The target is the antitoxin Xre/MbcA/ParS-like toxin-binding domain-containing protein from Paenibacillus.

Target sequence: MRDIYLKEFKPENWANMVQIYQERYAQVDPAIRAKVVESKIPKEIQIVLLPDMGEYLLTWMDRKVPALGNETPLDYLKSEEGTKALKAAILRMPR

Starting nanobody, numbered sequentially along its chain: EVQLVESGGRLVRTGGSLRLSCAASGRTDSIEALGWFRQAPGKEREVVAAIFSVYDWPWHADFVKGRFTISRDNAKNTVYLQMNSLKPEDTAVYYCAASTRNTLKGDYDYWGQGTQVTVSS

A model of the two together, with the target as the first chain:
Amino acid sequence: MRDIYLKEFKPENWANMVQIYQERYAQVDPAIRAKVVESKIPKEIQIVLLPDMGEYLLTWMDRKVPALGNETPLDYLKSEEGTKALKAAILRMPR
Amino acid sequence: EVQLVESGGRLVRTGGSLRLSCAASGRTDSIEALGWFRQAPGKEREVVAAIFSVYDWPWHADFVKGRFTISRDNAKNTVYLQMNSLKPEDTAVYYCAASTRNTLKGDYDYWGQGTQVTVSS
């Protein structure tokens, strides 16, 4: 799965998604945002996921996800290529 | 083959909060989507939120974004709907539903009996 997502990753698509989410991220309950801001999750991923997931984001990061080949998002984040693959997978999720 | 039992619906004041639960049992390994729907008197049933099993990913309708949050426990047998900042227009019967297809707004295969949520002024 990682190789498929990595080949699909386009930095401009990710950058556009981050920009779209900026205002929604700013409107997240500050208490919820504070719980996530000190995590090891990259800031851009926090911006894109927190408005939709809330605190569940912290749990989701450590769950085995079928779309990730039953690996966790944290496993993907262990490398630069894994991080790009995770961003591509996030871009595929229904909105 | 899949049974869904909702709980948690009650009367609350405008601005209040409520958490609905849906316990799933039976052959749940074939479920690709779990969702919450609602139906107010005289209105069509509408999707409120869903979780897609392939992504373990929540989706929320625009009319509830920022107020409602769908989640699932670690065992994946219980789905929750946390409802904050409730308004009188949120008054409805809330249904838990499950599909063997990766669908958002299509017909779901299994339905609970519903739980009533009433939001007073």
């Amino acid at each position: 799965m990682r190789d498929i997502y990595l080949k699909e990753f386009k930095p401009e698509n990710w950058a556009n998604m981050v920009q779209i989410y900026q205002e929604r991220y700013a409107q997240v309950d500050p208490a919820i945002r504070a719980k996530v801001v000190e995590s090891k999750i990259p800031k851009e991923i926090q911006i894109v996921l927190l408005p939709d997931m809330g605190e569940y984001l912290l749990t989701w990061m450590d769950r085995k996800v079928p779309a990730l080949g039953n690996e966790t998002p944290l496993d993907y984040l262990k490398s630069e290529e894994g991080t790009k693959a995770l961003k591509a997978a996030i871009l595929r999720m229904p909105r | 083959e899949v049974q869904l039992v909702e709980s948690g619906g009650r009367l609350v004041r405008t601005g209040g909060s409520l958490r609905l639960s849906c316990a799933a049992s039976g052959r749940t390994d074939s479920i690709e989507a779990l969702g919450w729907f609602r139906q107010a008197p005289g209105k069509e049933r509408e999707v409120v939120a869903a979780i897609f099993s392939v992504y373990d990913w929540p989706w929320h309708a625009d009319f509830v974004k920022g107020r409602f949050t769908i989640s699932r426990d670690n065992a994946k047998n219980t789905v929750y709907l946390q409802m904050n900042s409730l308004k009188p227009e949120d008054t409805a019967v809330y249904y838990c539903a499950a599909s063997t297809r990766n669908t958002l707004k299509g017909d779901y295969d299994y339905w609970g009996q519903g739980t009533q949520v009433t939001v007073s002024s």

Every structure and effect described here is a prediction, and none comes from a measurement.

## Design 1: W57R and P58N

What happens when W57R and P58N make the binder's CDR2 loop more polar? The starting nanobody, which is the first baseline, cannot be placed reliably on the target, so the contacts of W57 and P58 are unknown.

The pair is computed to be unfavorable and is dropped. The variant's placement is also uncertain, leaving no contacts to explain the result.

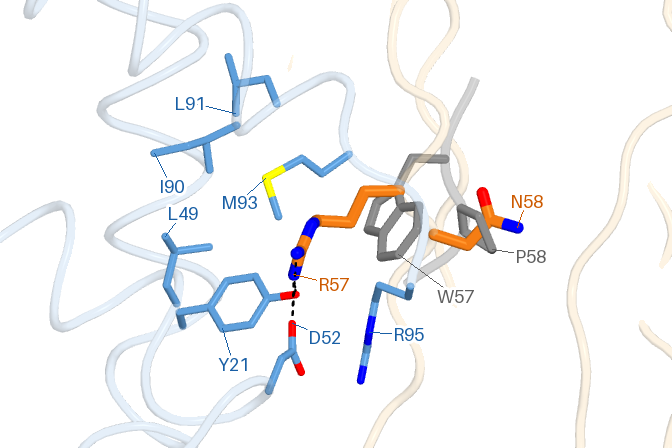
W57R and P58N near target D52, M93 and R95, with the old binder laid onto the new pose, old side chains gray, new ones orange and target residues blue. Only one of the repeated predictions is pictured each time, with dashes for its possible hydrogen bonds; the text counts only contacts that most of the models share.

## Design 2: W57D

How does W57D fare, putting a small acid in place of a tryptophan with no known partners?

The predicted effect is negative, and W57 stays. Again no dependable binding geometry emerges to show why.

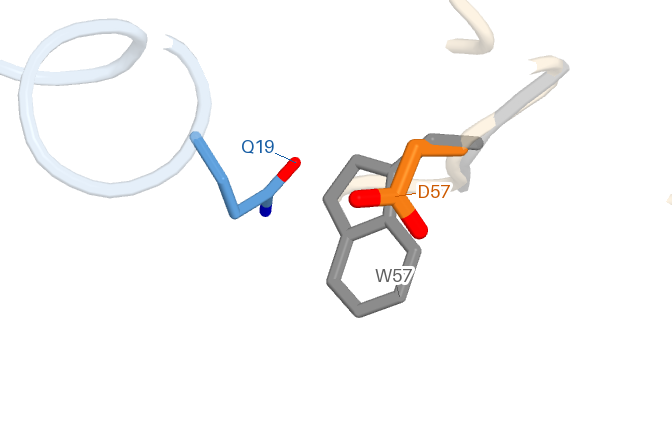
W57D near target Q19, with the old binder laid onto the new pose.

## Design 3: P58G

What does P58G do to the loop? The proline has no assignable contacts, but its ring restricts the backbone.

Predicted affinity rises sharply, and this design becomes the baseline. The binder now has a defined position, although G58 makes no consistent contact with the target. Glycine probably acts indirectly, allowing a backbone shape that brings its neighbors to the surface.

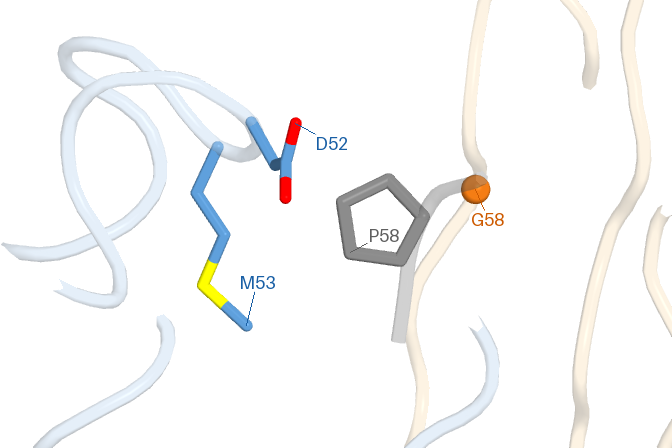
P58G beside target D52 and M53.

## Design 4: W57S

Can a small polar side chain serve at position 57, as in W57S? In the baseline, W57 lies against target D52, M53 and M93.

The mutation is predicted to destabilize the complex severely and is discarded. The binder loses its defined position, plausibly because serine is too small and polar to cover the methionines.

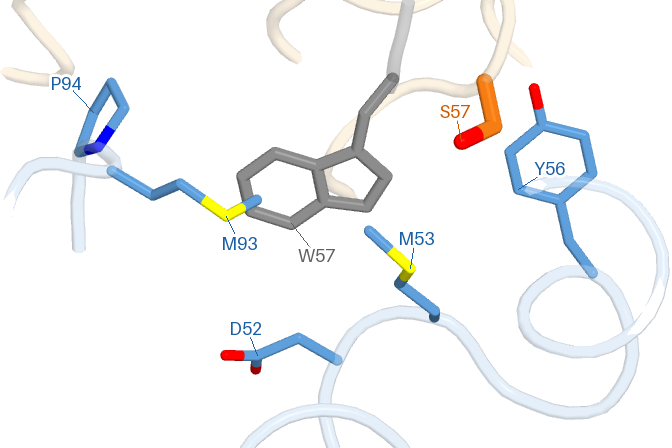
W57S laid onto the earlier design's pose, near target D52, M53 and M93.

## Design 5: D56F

What follows when D56F trades a charge for a ring? Binder D56 rests against target R63 in a salt bridge, and hydrogen-bonds to target Y56 through both backbone and side chain.

Predicted affinity falls steeply, so D56 stays. No reliable complex is modelled. Phenylalanine can neither balance arginine's charge nor make the side-chain hydrogen bond, which may account for the loss.

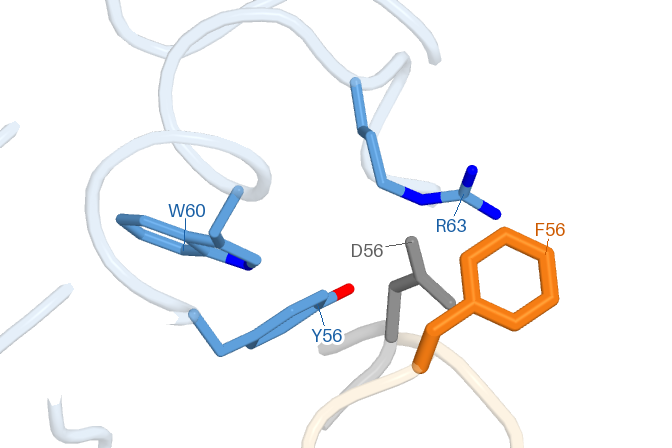
D56F laid onto the earlier design's pose, near target Y56, W60 and R63.

## Design 6: D56S

And D56S, which offers a hydroxyl where the aspartate meets target Y56 and R63?

This design is far inferior by the score and is set aside. Its position on the target is unresolved. Since a small polar residue fails along with a large nonpolar one, the negative charge is probably what matters.

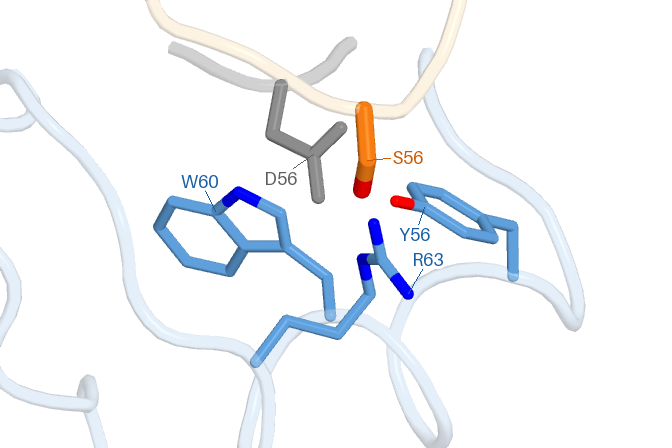
D56S laid onto the earlier design's pose, near target Y56, W60 and R63.

## Design 7: Y55K

How does the target respond to Y55K? Binder Y55 nestles against target A67, M93 and P94. Its backbone hydrogen-bonds to target W60, and its side chain to the backbone of R92.

The mutation is computed to be strongly unfavorable and is not kept. The variant has no trustworthy pose. A flexible, charged lysine is likely a poor substitute for a ring among these nonpolar side chains.

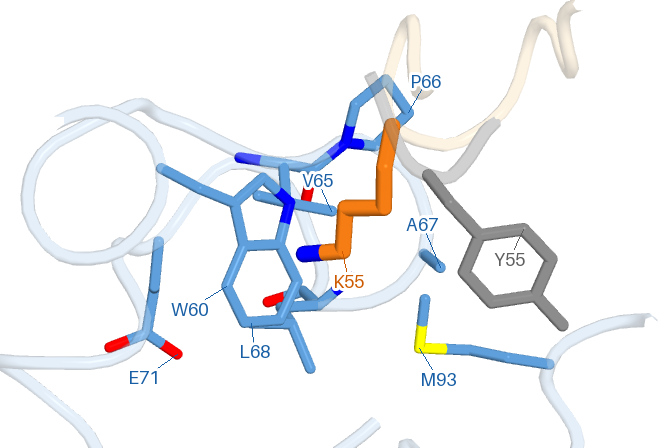
Y55K laid onto the earlier design's pose, near target W60, A67 and M93.

## Design 8: S53I and Y55F

What comes of combining S53I with Y55F? Binder S53 only grazes target P66, while Y55 sits among target A67, M93 and P94, with its hydroxyl bonded to the R92 backbone.

The pair is predicted to stabilize the complex and joins the baseline. I53 still only grazes P66. F55 keeps the ring contacts and the backbone bond to target W60, and now leans on R92. The hydroxyl's bond is gone, as is the side-chain bond from binder D56 to target Y56. Added nonpolar character may outweigh these losses, but neither mutation can be credited alone.

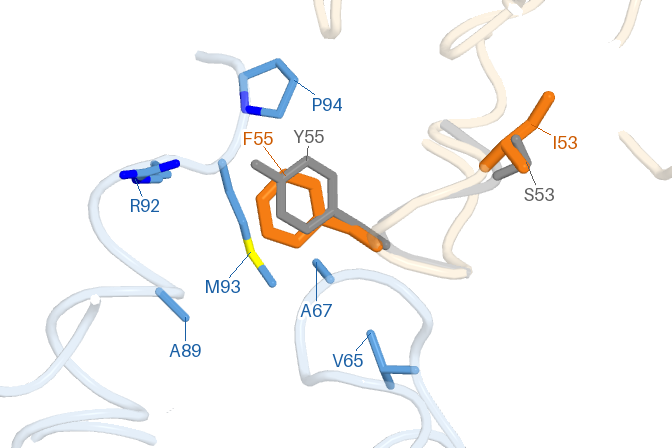
S53I and Y55F, with target A67, R92, M93 and P94.

## Design 9: W57R

Does a positive charge suit position 57, as in W57R? The tryptophan touches the acidic target D52, along with M53, Y56 and M93.

The predicted effect is strongly negative, and the baseline stands. The binder can no longer be placed with confidence. Despite the nearby acid, this patch appears to prefer an uncharged ring.

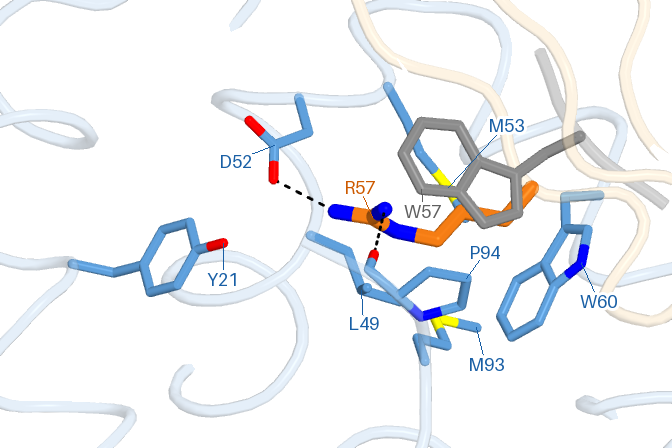
W57R among target D52, M53, W60 and M93.

## Design 10: V54T and D56F

What do V54T and D56F do together? Binder V54 contacts target A67, and their backbones share a hydrogen bond. Binder D56 has its salt bridge to target R63 and its backbone bond to target Y56.

Predicted affinity falls a long way, and neither mutation is kept. Both backbone bonds survive, but T54 loses the packing against A67. F56 lies against target R63 and P66, which apparently does not make up for the missing salt bridge, though T54 may share the blame.

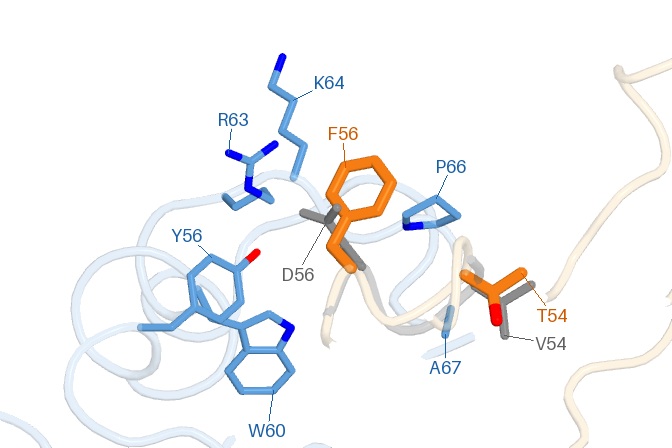
V54T and D56F, with target Y56, R63, P66 and A67.

## Design 11: V54S and W57F

What if V54S and W57F shrink two side chains at once? The valine touches target A67, and the tryptophan spans target D52, M53, Y56 and M93.

The combination is computed to be favorable and becomes the baseline. S54 retains only the backbone bond to A67, and F57 touches just D52 and M53. Elsewhere, binder D56 regains its side-chain bond to target Y56, and the framework forms salt bridges from binder D62 to target R24 and from binder K65 to target D52. A slimmer loop may let the nanobody seat better, though this design alone cannot separate the two mutations.

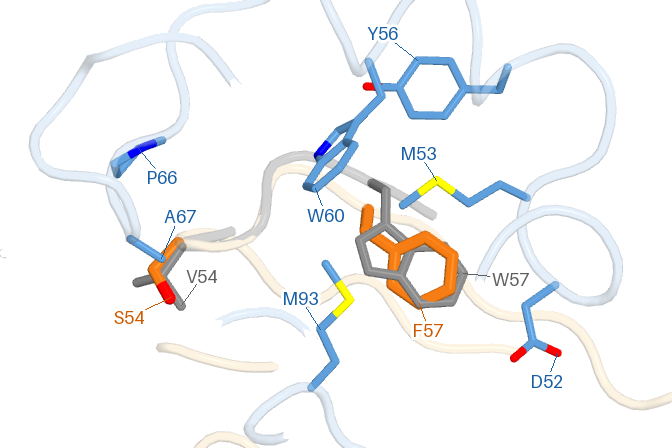
V54S and W57F, with target D52, M53, Y56 and A67.

## Design 12: I53Y and L104Q

How does I53Y fare alongside L104Q in CDR3? Binder I53 brushes target P66, and L104 rests against target R95.

The design is far inferior by the score and is dropped. Y53 remains marginal at P66, Q104 finds no lasting partner, and binder N102 comes away from target P94. This suggests a loosened CDR3, although the tyrosine could also contribute.

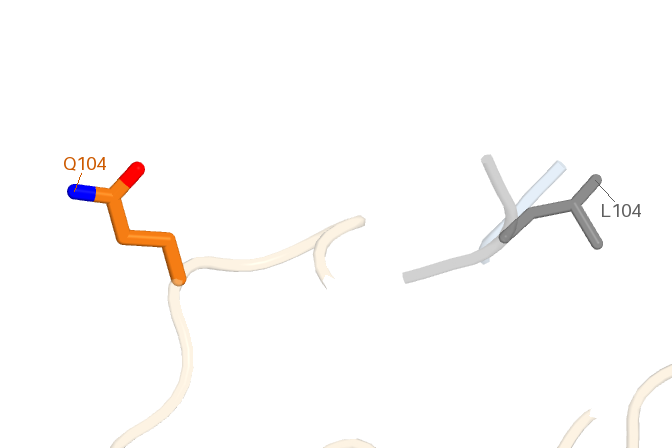
L104Q, with the old binder laid onto the new pose and no target residue close enough to draw.

## Design 13: F57W and L104D

What results from F57W with L104D? Binder F57 meets target D52 and M53, and L104 lies against the positively charged target R95.

The pair is predicted to destabilize the complex greatly and is rejected. W57 reaches target Y56 and M93 again, but D104 forms no steady contact, even with R95. Binder W59, D62 and N102 lose their respective contacts with target D52, R24 and P94. Leucine may be using the arginine's nonpolar stem, a role that a short acid would fill poorly.

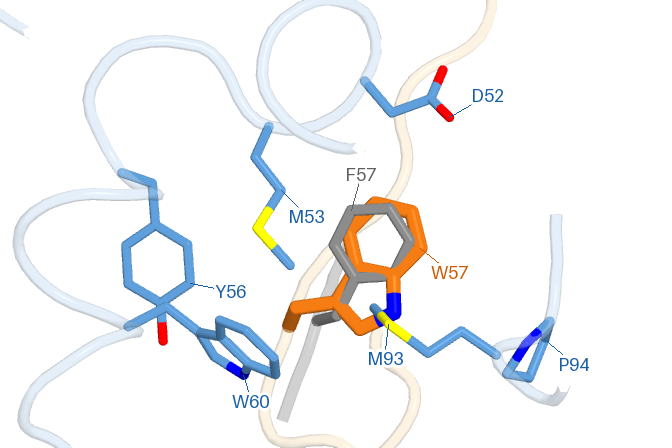
F57W among target D52, M53, Y56 and M93.

## Design 14: G58P

With the loop now remodelled, what does G58P do? The glycine makes only glancing contact with target D52.

Predicted affinity falls sharply, so G58 stays. Proline gains contact with target Y56, but binder W59 leaves target D52 and both framework salt bridges break. Backbone freedom seems to matter more here than a direct contact.

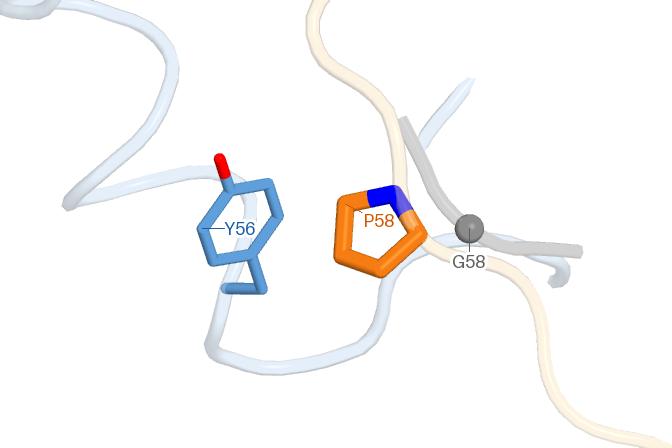
G58P beside target Y56.

## Design 15: S54F and F55M

What happens when S54F and F55M move the ring back one position? Binder S54 bonds to the backbone of target A67, and F55 contacts target A67, R92, M93 and P94.

The predicted effect is large and negative, leaving the baseline unchanged. F54 lies on target P66 and A67, while M55 touches A67, A89 and M93 but misses R92 and P94. The pose shifts: binder D56 gains contacts with target W60 and R63, and binder K65 loses its bonds to target P51 and D52. Relocating the bulk may pull the framework out of register.

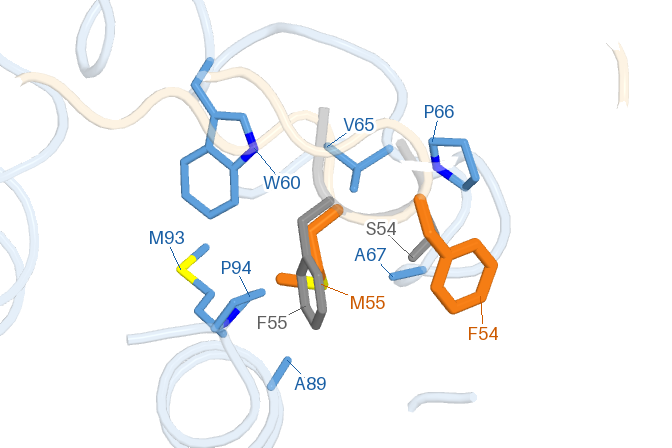
S54F and F55M, with target P66, A67, A89 and M93.

## Design 16: F57W

What does F57W do alone, enlarging the ring that touches target D52 and M53?

Predicted affinity is essentially unchanged, and the baseline keeps F57. Tryptophan adds target Y56 and M93, and binder D56 settles against target R63. However, the D56 side-chain bond to target Y56 and the salt bridge of binder D62 are lost, so gains and losses may cancel. With the rings about equal, V54S is the likelier source of the gain in design 11.

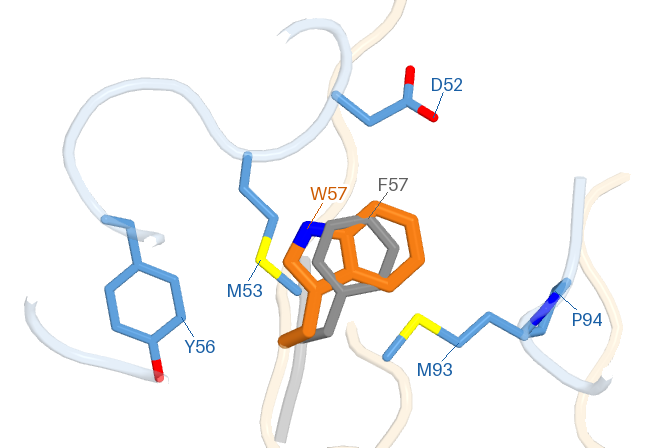
F57W, with target D52, M53, Y56 and M93.

## Design 17: F52N and F57W

What changes when F52N accompanies F57W? Binder F52 sits against target P94, and F57 against target D52 and M53.

The pair is computed to be unfavorable and is not adopted. N52 still touches P94, as binder L104 now does, and W57 adds target M93. Binder W59 loses target D52, and binder D62 loses its salt bridge. Because F57W alone is neutral, F52N probably carries the cost, as an amide covers proline less well than an aromatic ring does.

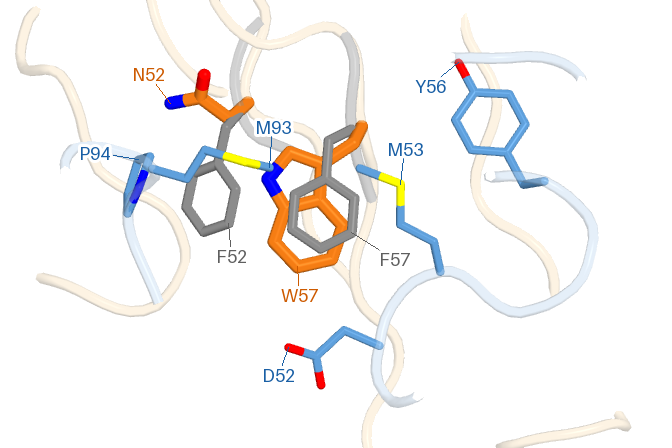
F52N and F57W, with target D52, M53, M93 and P94.

## Design 18: L104Y

Can a ring take over leucine's contact with target R95, as in L104Y?

The mutation is predicted to destabilize the complex substantially, so L104 stays. Y104 still meets R95, but binder W59 parts from target D52, and binder D62 from target R24. The local contact does not explain the loss; the extra bulk perhaps changes how the nanobody sits.

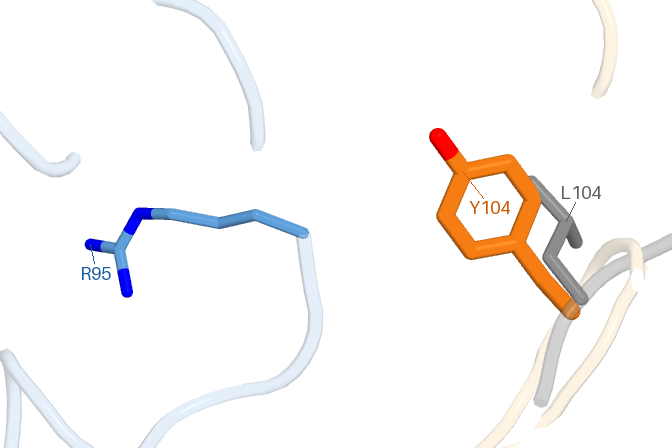
L104Y near target R95, with the old binder laid onto the new pose.

## What the predictions favor

Design 11 ranks highest overall and is far superior to the start by the score. It carries S53I, V54S, Y55F, W57F and P58G, and its interface is modelled with moderate confidence.

Its sequence: EVQLVESGGRLVRTGGSLRLSCAASGRTDSIEALGWFRQAPGKEREVVAAIFISFDFGWHADFVKGRFTISRDNAKNTVYLQMNSLKPEDTAVYYCAASTRNTLKGDYDYWGQGTQVTVSS

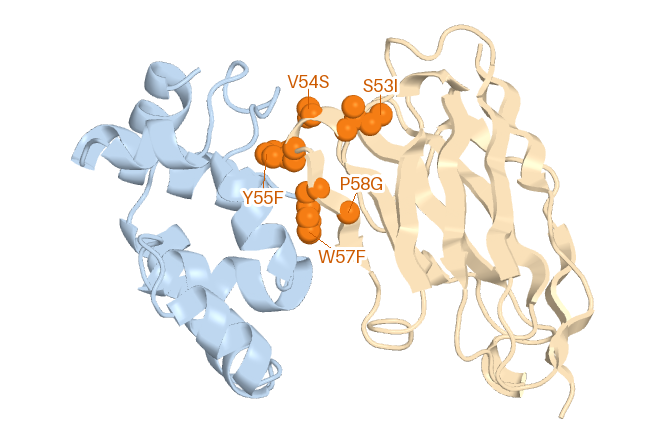
The whole final complex, with the target pale blue, the binder pale orange and the side chains that differ from the start as orange spheres.

CDR2 carries most of the modelled interface. The predictions favor aromatic rings at binder position 52, against target P94; at 55, among target A67, R92, M93 and P94; and at 57, over target D52 and M53, where phenylalanine and tryptophan do about equally well. They also favor aspartate at 56 to pair with target R63, a small serine at 54, whose backbone bonds to target A67, and glycine at 58, probably for the loop shape it allows.

Support comes from binder N102 on target P94 and a medium-sized, nonpolar L104 on target R95. Binder W59 and K65 engage target D52, and binder D62 pairs with target R24, although K65 also lies close to that arginine's like charge.

The predictions argue against proline at 58, removing the charge at 56, lysine at 55, and small polar or charged residues at 57. Tyrosine at 104 is disfavored too, as are the combinations that make 52 or 104 polar or move the ring from 55 to 54. A nearby opposite charge is not reason enough to replace a nonpolar side chain with a charged one, and a new local contact is worth little if it disturbs the rest of the interface.